# Reworking a Helix-and-Strand Minibinder on a Thioesterase Domain

The surface covered here has two parts: a β-strand whose backbone is free to pair with a strand from a partner, and beside it a helix with a greasy face and an acidic residue. It belongs to a thioesterase domain-containing protein from Alphaproteobacteria; enzymes of this class typically cleave thioester bonds. The binder is a 64-residue minibinder. None of the designs below was made or tested in a laboratory: structures and binding effects alike are computed.

Target sequence: MSDAAEIRMDAGALNAFLHRAFPEVDPEQMPQVLEVEAGRALLKLPYASRQLRPGGVISGPTMMSLADTAAYAMILARIGEVALSVTTSLNIHFLRGCKPGDLYAEATLLKLGRRIATVDVLMWTQGRERAAAKATVAYAIP

Starting design: SEFEEAARAFNEARDVAFELADEAYDLLFGDDDDDEDYEVTIILTKGKDGAPVYVISVRRRRRR

In silico complex, binder last:
């Protein structure tokens, strides 16, 4: 029995939903939900060389897309399958060059209000202590 | 609906911000120990006619 807030979608349900919601995304480039808790989700984007910029670092667009997906997954884990949520803001800090590797994203639910949810996302390939980027994403909930 | 129109507008702004961030990222990041970072922000707001618009900003910062 969990003493935490309820989860409406577990990792399997979230992965199934993401594949249905984004059918044009190459399966090898689809983020994978690894862990889900009431206030936290961990995702992994499997490494692919297409993610790299010249110079050998993972691109900003790759990290921004993953941050948005991780925040969305965290919210859906709490409120269920709602496809009409709208990103109202995304703020991202690129802290250091993101060396090649599987890209992890840890989403932390900061606030789940009636109309707005806010999620922090920390991303790394070289360990959480050397994060490549940190984002804050806000969503409007219908 | 207004909600669906706002969602479409945000997706378009997000795509532009991704392109701008990629250009800024490429210009600012070189080495693992670079003293600089940068910030990209996309915010939904209202234009003068009340329609949803997205403001995109890119800022370069020295960390030391």
């Amino acid at each position: 029995m969990s003493d935490a807030a309820e989860i409406r979608m577990d990792a399997g349900a979230l992965n199934a939903f993401l594949h249905r919601a984004f059918p044009e995304v190459d399966p090898e480039q689809m983020p994978q939900v690894l862990e889900v808790e009431a206030g936290r989700a961990l995702l992994k984007l499997p490494y692919a060389s297409r993610q790299l910029r010249p110079g050998g670092v993972i691109s900003g667009p790759t990290m921004m897309s993953l941050a948005d997906t991780a925040a969305y997954a965290m919210i859906l884990a709490r409120i269920g399958e709602v496809a009409l949520s709208v990103t109202t803001s995304l703020n991202i800090h690129f802290l250091r060059g993101c060396k090649p590797g599987d890209l992890y994203a840890e989403a932390t639910l900061l606030k789940l209000g009636r109309r707005i949810a806010t999620v922090d996302v920390l991303m790394w390939t070289q360990g959480r202590e050397r994060a490549a980027a940190k984002a804050t994403v806000a969503y409007a909930i219908p | 609906s207004e909600f669906e129109e706002a969602a479409r507008a945000f997706n378009e702004a997000r795509d532009v911000a991704f392109e701008l961030a990629d250009e800024a990222y490429d210009l600012l990041f070189g080495d693992d120990d670079d003293d600089e970072d940068y910030e990209v922000t996309i915010i939904l707001t209202k234009g003068k006619d009340g329609a949803p618009v997205y403001v995109i900003s890119v800022r370069r910062r020295r960390r030391r």

On the target, the strand runs from V86 to F94 and the helix contributes G60, P61, M64, S65 and D68. Loop residues R53, L95, R96 and G97 border the site. The binder's first strand, around residues 37 to 44, pairs with the target strand through backbone H-bonds to T88, L90, I92 and F94. Its long first helix lays F3, A7, F10, F18 and Y25 against the target, while R14 and D26 form salt bridges with D68 and R53.

## 1. Y25->I and D32->G

This variant, with one mutation late in the helix and one in the loop after it, comes out ahead of the starting design in the prediction. In the starting model, Y25 lay against the target's V57, G60, M63 and F94 and its side chain H-bonded to the backbone of C98; D32 formed a salt bridge with K99. Neither I25 nor G32 kept a lasting contact, so the contacts do not explain the gain. One possible factor is that D32 sat in a run of acidic residues, where losing a charge may ease repulsion. Both mutations were carried forward, and the pair cannot be split.

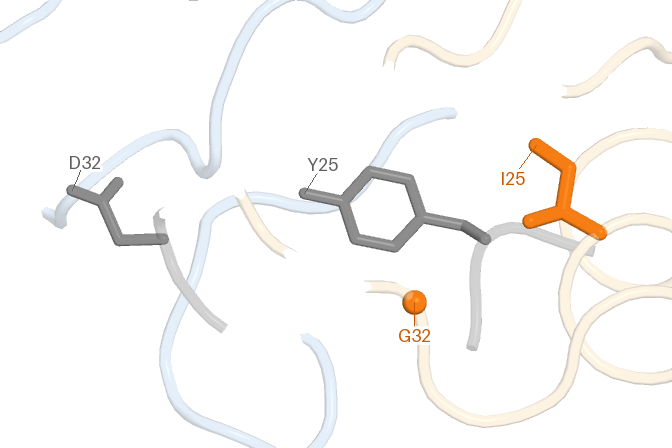
Close-up of Y25->I and D32->G, with the old side chains gray and the new ones orange; the target would be blue, but none of its residues is close enough to be drawn. Each close-up shows one of several predicted models, with close polar atoms joined by dashes; the discussion ignores those that don't recur across predictions.

## 2. F18->I and I42->V

With these mutations in the middle of the helix and the paired strand, the variant is expected to be a far weaker binder than the running best. F18 had filled a greasy patch made by P61, M64, S65 and L90, and I42 had paired with L90 through its backbone. The new model did not settle on a reliable placement, so its contacts cannot be read. Isoleucine is smaller than phenylalanine and lacks its aromatic ring, which may leave the patch underfilled, but the two mutations were not separated. The running best was kept.

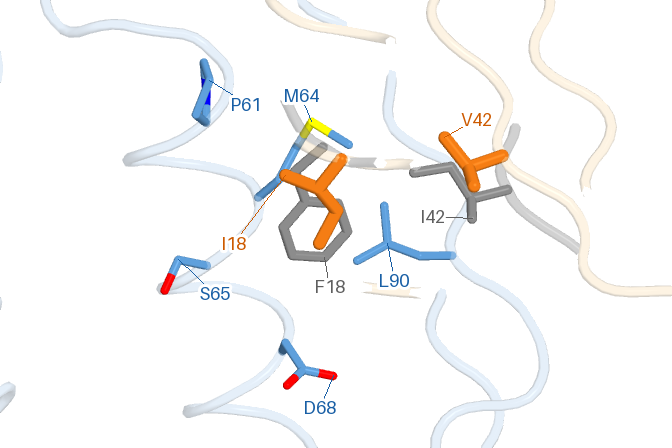
Close-up of F18->I and I42->V beside the target's P61, M64, S65, D68 and L90.

## 3. R14->M

Predicted binding is reduced by this single helix mutation. R14 had formed a salt bridge with the target's D68 and an H-bond to T87. M14 rested on M64 and S65 instead, and F18 lost its contacts with S65 and L90 as the whole pose shifted. The likely reason is charge: methionine has none to offer D68. The running best did not change.

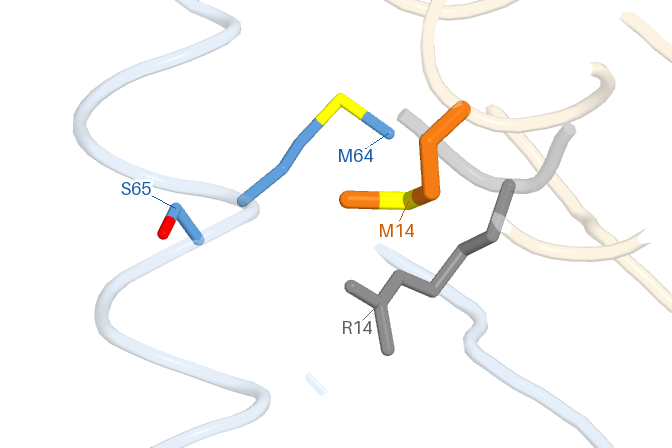
Close-up of R14->M beside the target's M64 and S65, with the old binder laid onto the new pose.

## 4. D22->N and T41->I

The modelled interface deteriorates when these helix and strand mutations are combined. D22 had touched P61 and formed a salt bridge with R53; N22 still touched both residues, but without the charge pairing. T41 had H-bonded to the target's N91, whereas I41 only grazed it. Isoleucine's side chain cannot H-bond, so a polar partner for N91 was probably lost. The pose also shifted, and the cost cannot be assigned to either mutation. Neither was kept.

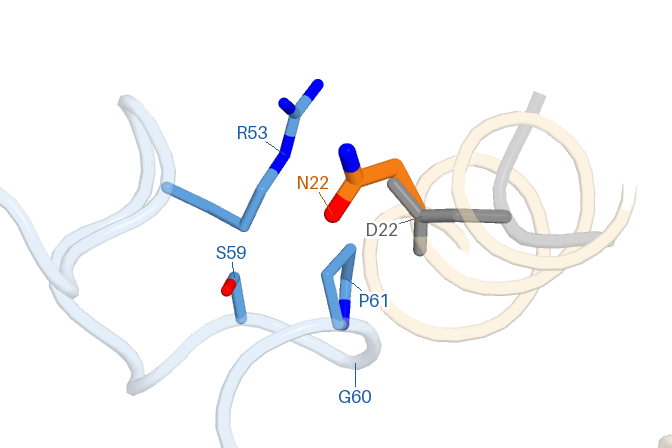
Close-up of D22->N beside the target's R53, S59, G60 and P61.

## 5. D26->S

Swapping this acidic helix residue for serine leaves predicted binding about unchanged. D26 had formed a salt bridge with R53, and S26 hardly reached it. Since this was the only mutation, the result suggests that this salt bridge adds little, perhaps because water competes well for charges at an interface's rim. The running best kept D26.

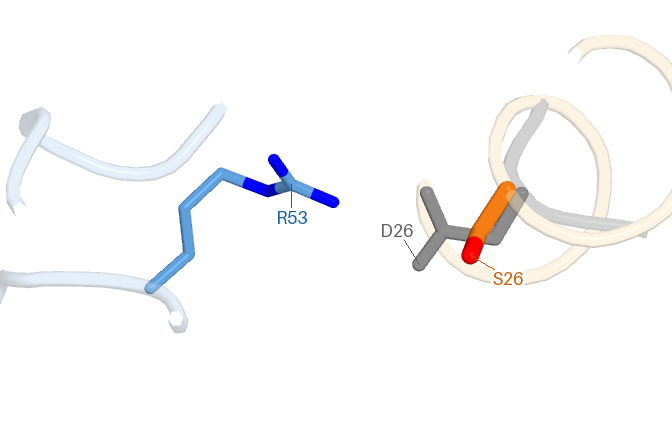
Close-up of D26->S beside the target's R53.

## 6. N11->A and Y38->I

This variant, mutated once in the helix and once in the strand, is expected to bind about as well as the running best. N11 had only brushed S85 and V86, so alanine had little to lose. Y38 had H-bonded to F94 through its backbone and covered that residue with its side chain, and I38 did both. A plausible reading is that F94 accepts either greasy side chain here. Neither mutation was carried forward.

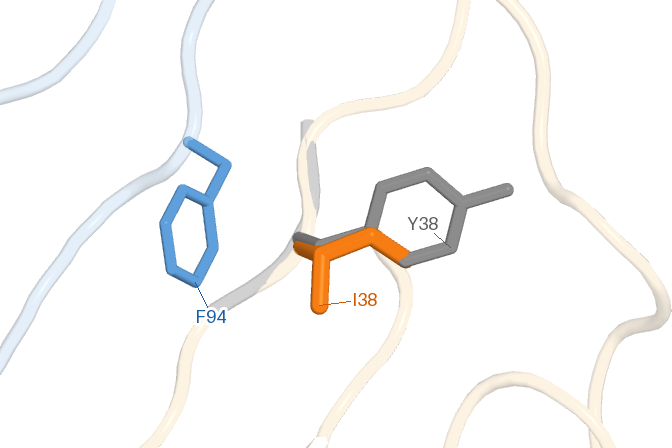
Close-up of Y38->I beside the target's F94.

## 7. E19->D and R61->F

For this pair, in the helix and in the binder's second strand, the prediction shows no real change. E19 had rested on P61, and the shorter D19 reached it only lightly. R61 had skimmed H93, and F61 did no more. Adding an aromatic ring probably brings little where the side chain hardly meets the target. The running best stayed in place.

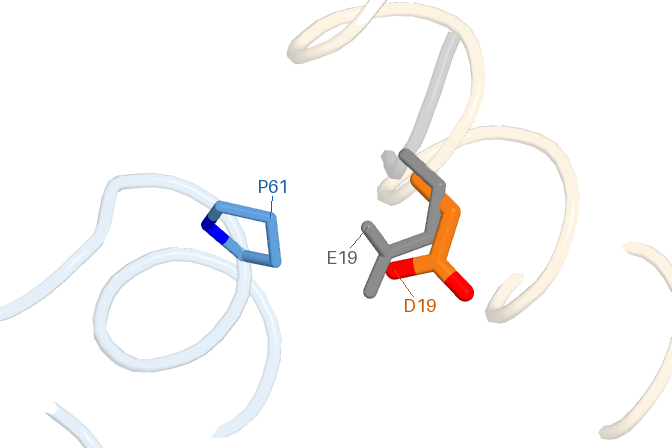
Close-up of E19->D beside the target's P61.

## 8. D22->G and D37->L

The modelled interaction is about as strong as before with these mutations in the helix and at the start of the paired strand. G22 gave up the salt bridge with R53 and most of the contact with P61. L37, in contrast, settled on L95, which D37 had barely met. A loss and a gain may have offset each other, or neither may matter much; the pair cannot tell. Both positions stayed as they were.

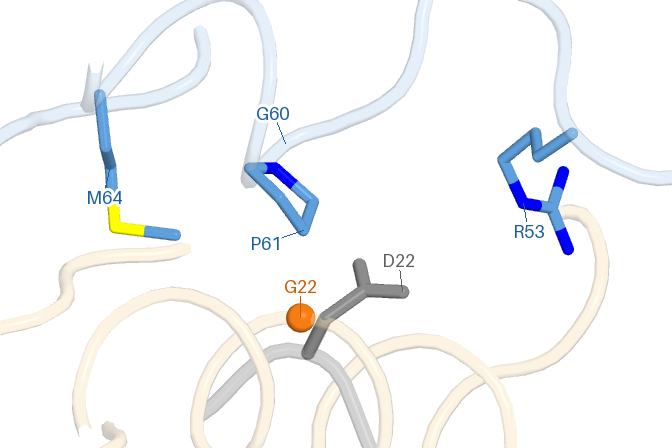
Close-up of D22->G beside the target's R53, G60, P61 and M64.

## 9. I42->L and L44->K

Both mutations fall in the paired strand, and this variant comes out far behind in the prediction. I42 and L44 had H-bonded through their backbones to L90 and T88, and L44 had also covered T88 with its side chain. No dependable pose emerged for the variant, so the new contacts are unknown. Lysine puts a charge where a greasy side chain had been, which may be one cause, but I42->L cannot be cleared. The running best was retained.

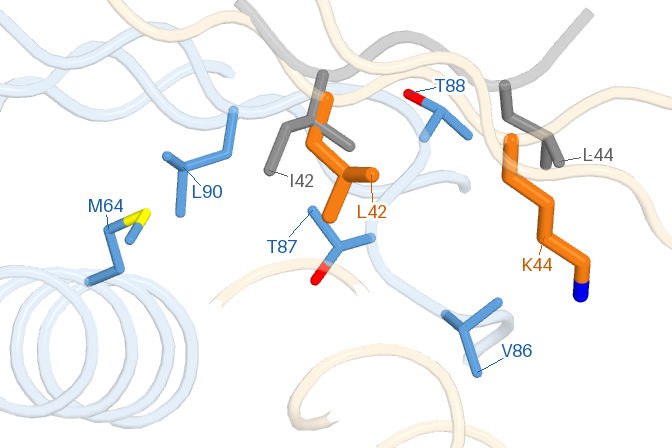
Close-up of I42->L and L44->K beside the target's M64, V86, T87, T88 and L90.

## 10. A7->G and D22->S

With two mutations in the helix, this variant is expected to be a weaker binder. A7 had touched L84, while D22 had contacted P61 and paired with R53. The model placed neither new residue with confidence. Glycine lacks even alanine's small methyl group and makes helices more flexible, so A7->G may have contributed, though the pairing leaves that open. Nothing was carried forward.

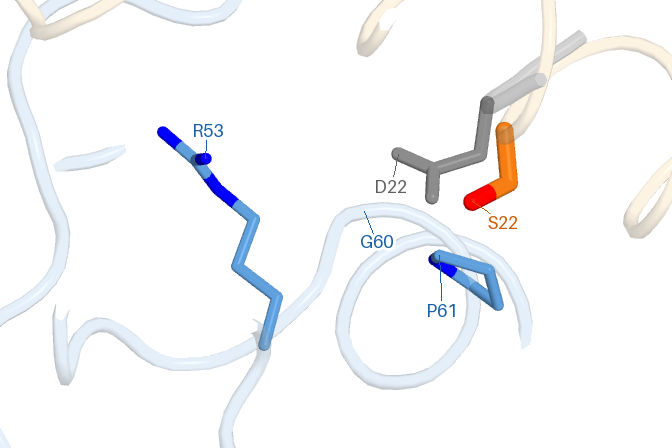
Close-up of D22->S beside the target's R53, G60 and P61.

## 11. R14->K and E39->S

Predicted binding is reduced with this helix and strand pair. K14 kept the salt bridge with D68 but lost R14's contact and H-bond with T87. S39 still touched H93, yet the H-bond that E39 had made to N91 was gone. Serine is shorter than glutamate, which may be why N91 was left without its partner. Either loss could account for the result, and the running best was unchanged.

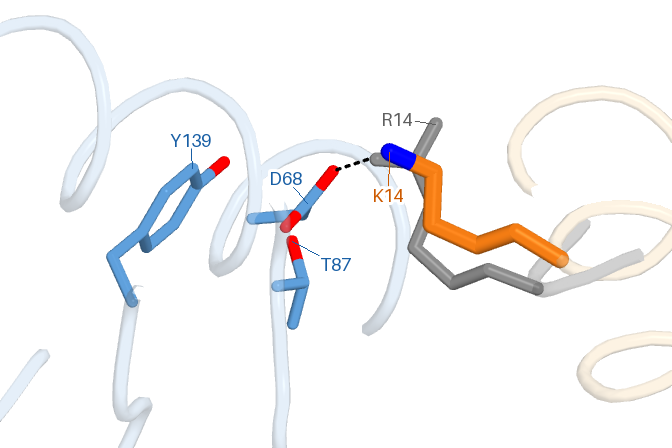
Close-up of R14->K beside the target's D68, T87 and Y139.

## 12. E36->H and D37->T

This variant, with neighboring mutations where the paired strand begins, comes out far ahead in the prediction. E36 and D37 had both barely met F94 and L95. H36 made no lasting contact, whereas T37 rested on L95. Threonine suits a strand and brings no charge to greasy L95, which may help; still, D37->L had also removed the charge without a gain in its own pair, so the credit stays shared. Both mutations joined the running best.

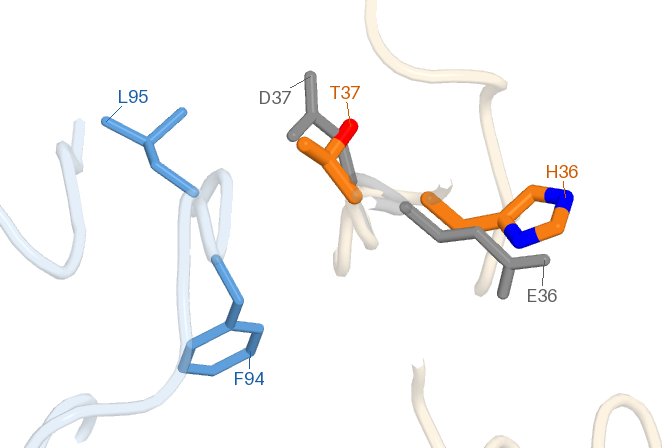
Close-up of E36->H and D37->T beside the target's F94 and L95.

## 13. F3->L and E39->H

The modelled interface deteriorates sharply with these mutations, one near the start of the helix and one in the strand. L3 still covered L84, as F3 had. H39 stayed against H93 but lost E39's H-bond to N91, and with it a negative charge. That loss is the clearest change in the contacts, yet it seems small for so large a drop, and F3->L was not tested alone. The running best was kept.

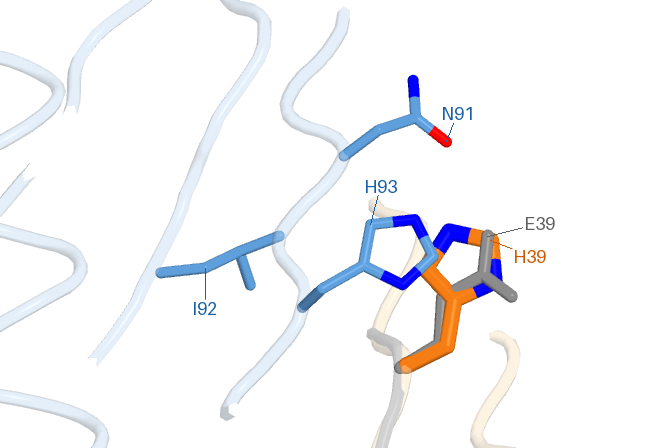
Close-up of E39->H beside the target's N91, I92 and H93.

## 14. D22->E and Y54->H

Predicted binding is about unchanged by this pair in the helix and second strand. At this stage D22 touched only P61. The longer E22 also reached R53, forming a salt bridge, and H-bonded to the backbone of G60. Y54 had H-bonded to the backbone of T87, and H54 lost that contact. The gains and the loss may have balanced. Neither mutation was adopted.

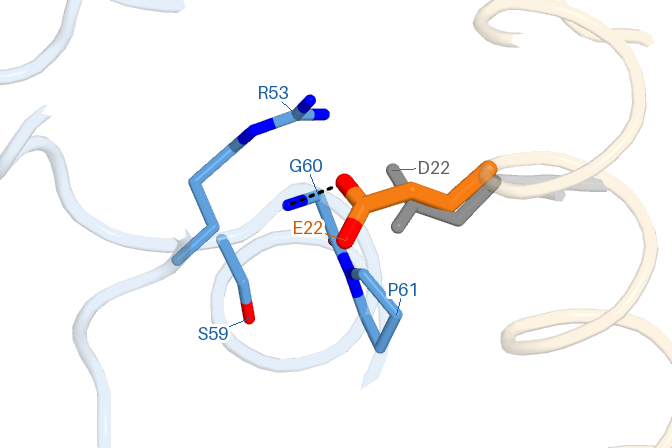
Close-up of D22->E beside the target's R53, S59, G60 and P61.

## 15. T37->I

This single strand mutation is expected to give a stronger binder than the running best. T37 had rested on L95 alone; I37 covered both H93 and L95. Elsewhere D34 gained an H-bond to the backbone of G97, while V40 lost its contact with F94. Isoleucine is larger and greasier than threonine, a likely reason for the gain beside L95. I37 was carried forward.

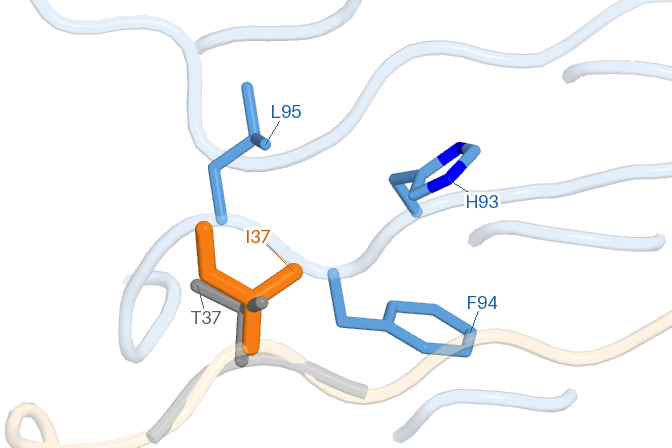
Close-up of T37->I beside the target's H93, F94 and L95.

## 16. F18->Y and E39->M

The modelled interaction gets weaker with this helix and strand pair. Y18 kept all of F18's contacts and added an H-bond to D68. M39 still lay against H93 but no longer H-bonded to N91, and I37 lost its contact with H93. Methionine cannot replace glutamate's polar link to N91, a plausible cost, although Y18 cannot be ruled out. The running best stood.

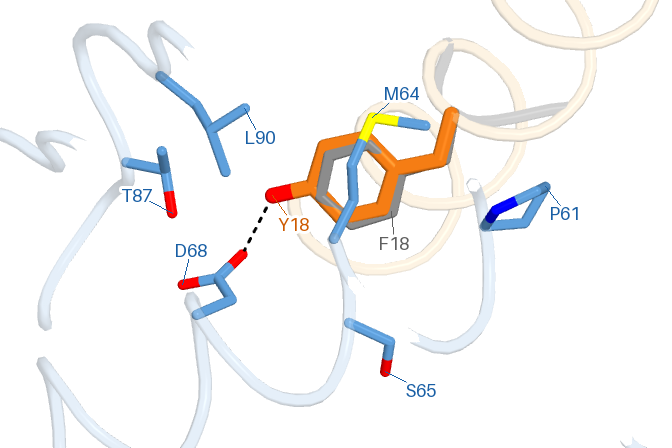
Close-up of F18->Y beside the target's P61, M64, S65, D68, T87 and L90.

## The final design

The overall best design carries Y25->I, D32->G, E36->H and D37->I, and its predicted binding is far better than that of the starting design.

Final design: SEFEEAARAFNEARDVAFELADEAIDLLFGDGDDDHIYEVTIILTKGKDGAPVYVISVRRRRRR

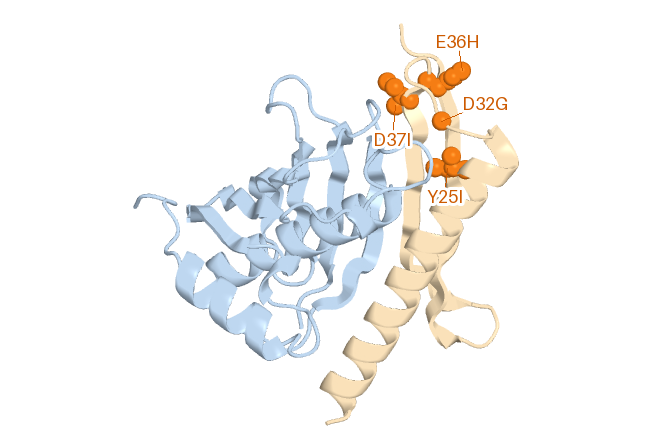
The whole final complex, with the target pale blue, the binder pale orange, and the side chains that differ from the start shown as orange spheres.

## What this target wants from a binder

The predictions favor a strand that pairs by backbone with T88, L90, I92 and F94. Within it, position 37 has the clearest lesson: isoleucine beat threonine in a direct comparison, covering L95 and H93. Leucine there gave no gain, but it was tested only alongside D22->G. Keep I42 and L44 as they are, since both pairs that altered I42 fell far behind.

Position 39 should stay glutamate, to hold N91. Serine, histidine and methionine all lost that H-bond in weaker variants, though always with a second mutation present. T41 may serve N91 in the same way, on thinner evidence.

On the helix, keep arginine at 14 for D68. Methionine was worse on its own, and lysine was worse in a pair despite keeping the salt bridge. F18 fits the patch of P61, M64, S65 and L90; isoleucine and tyrosine both appeared in weaker pairs, so neither is recommended or fully excluded.

Other positions look more forgiving. D26 can lose its salt bridge with R53 at no predicted cost, and position 22 gave mixed results that depended on its partner mutation. Avoid trading away polar links to D68 and N91, and do not judge a mutation by its contact count alone: the first improvement came with contacts lost.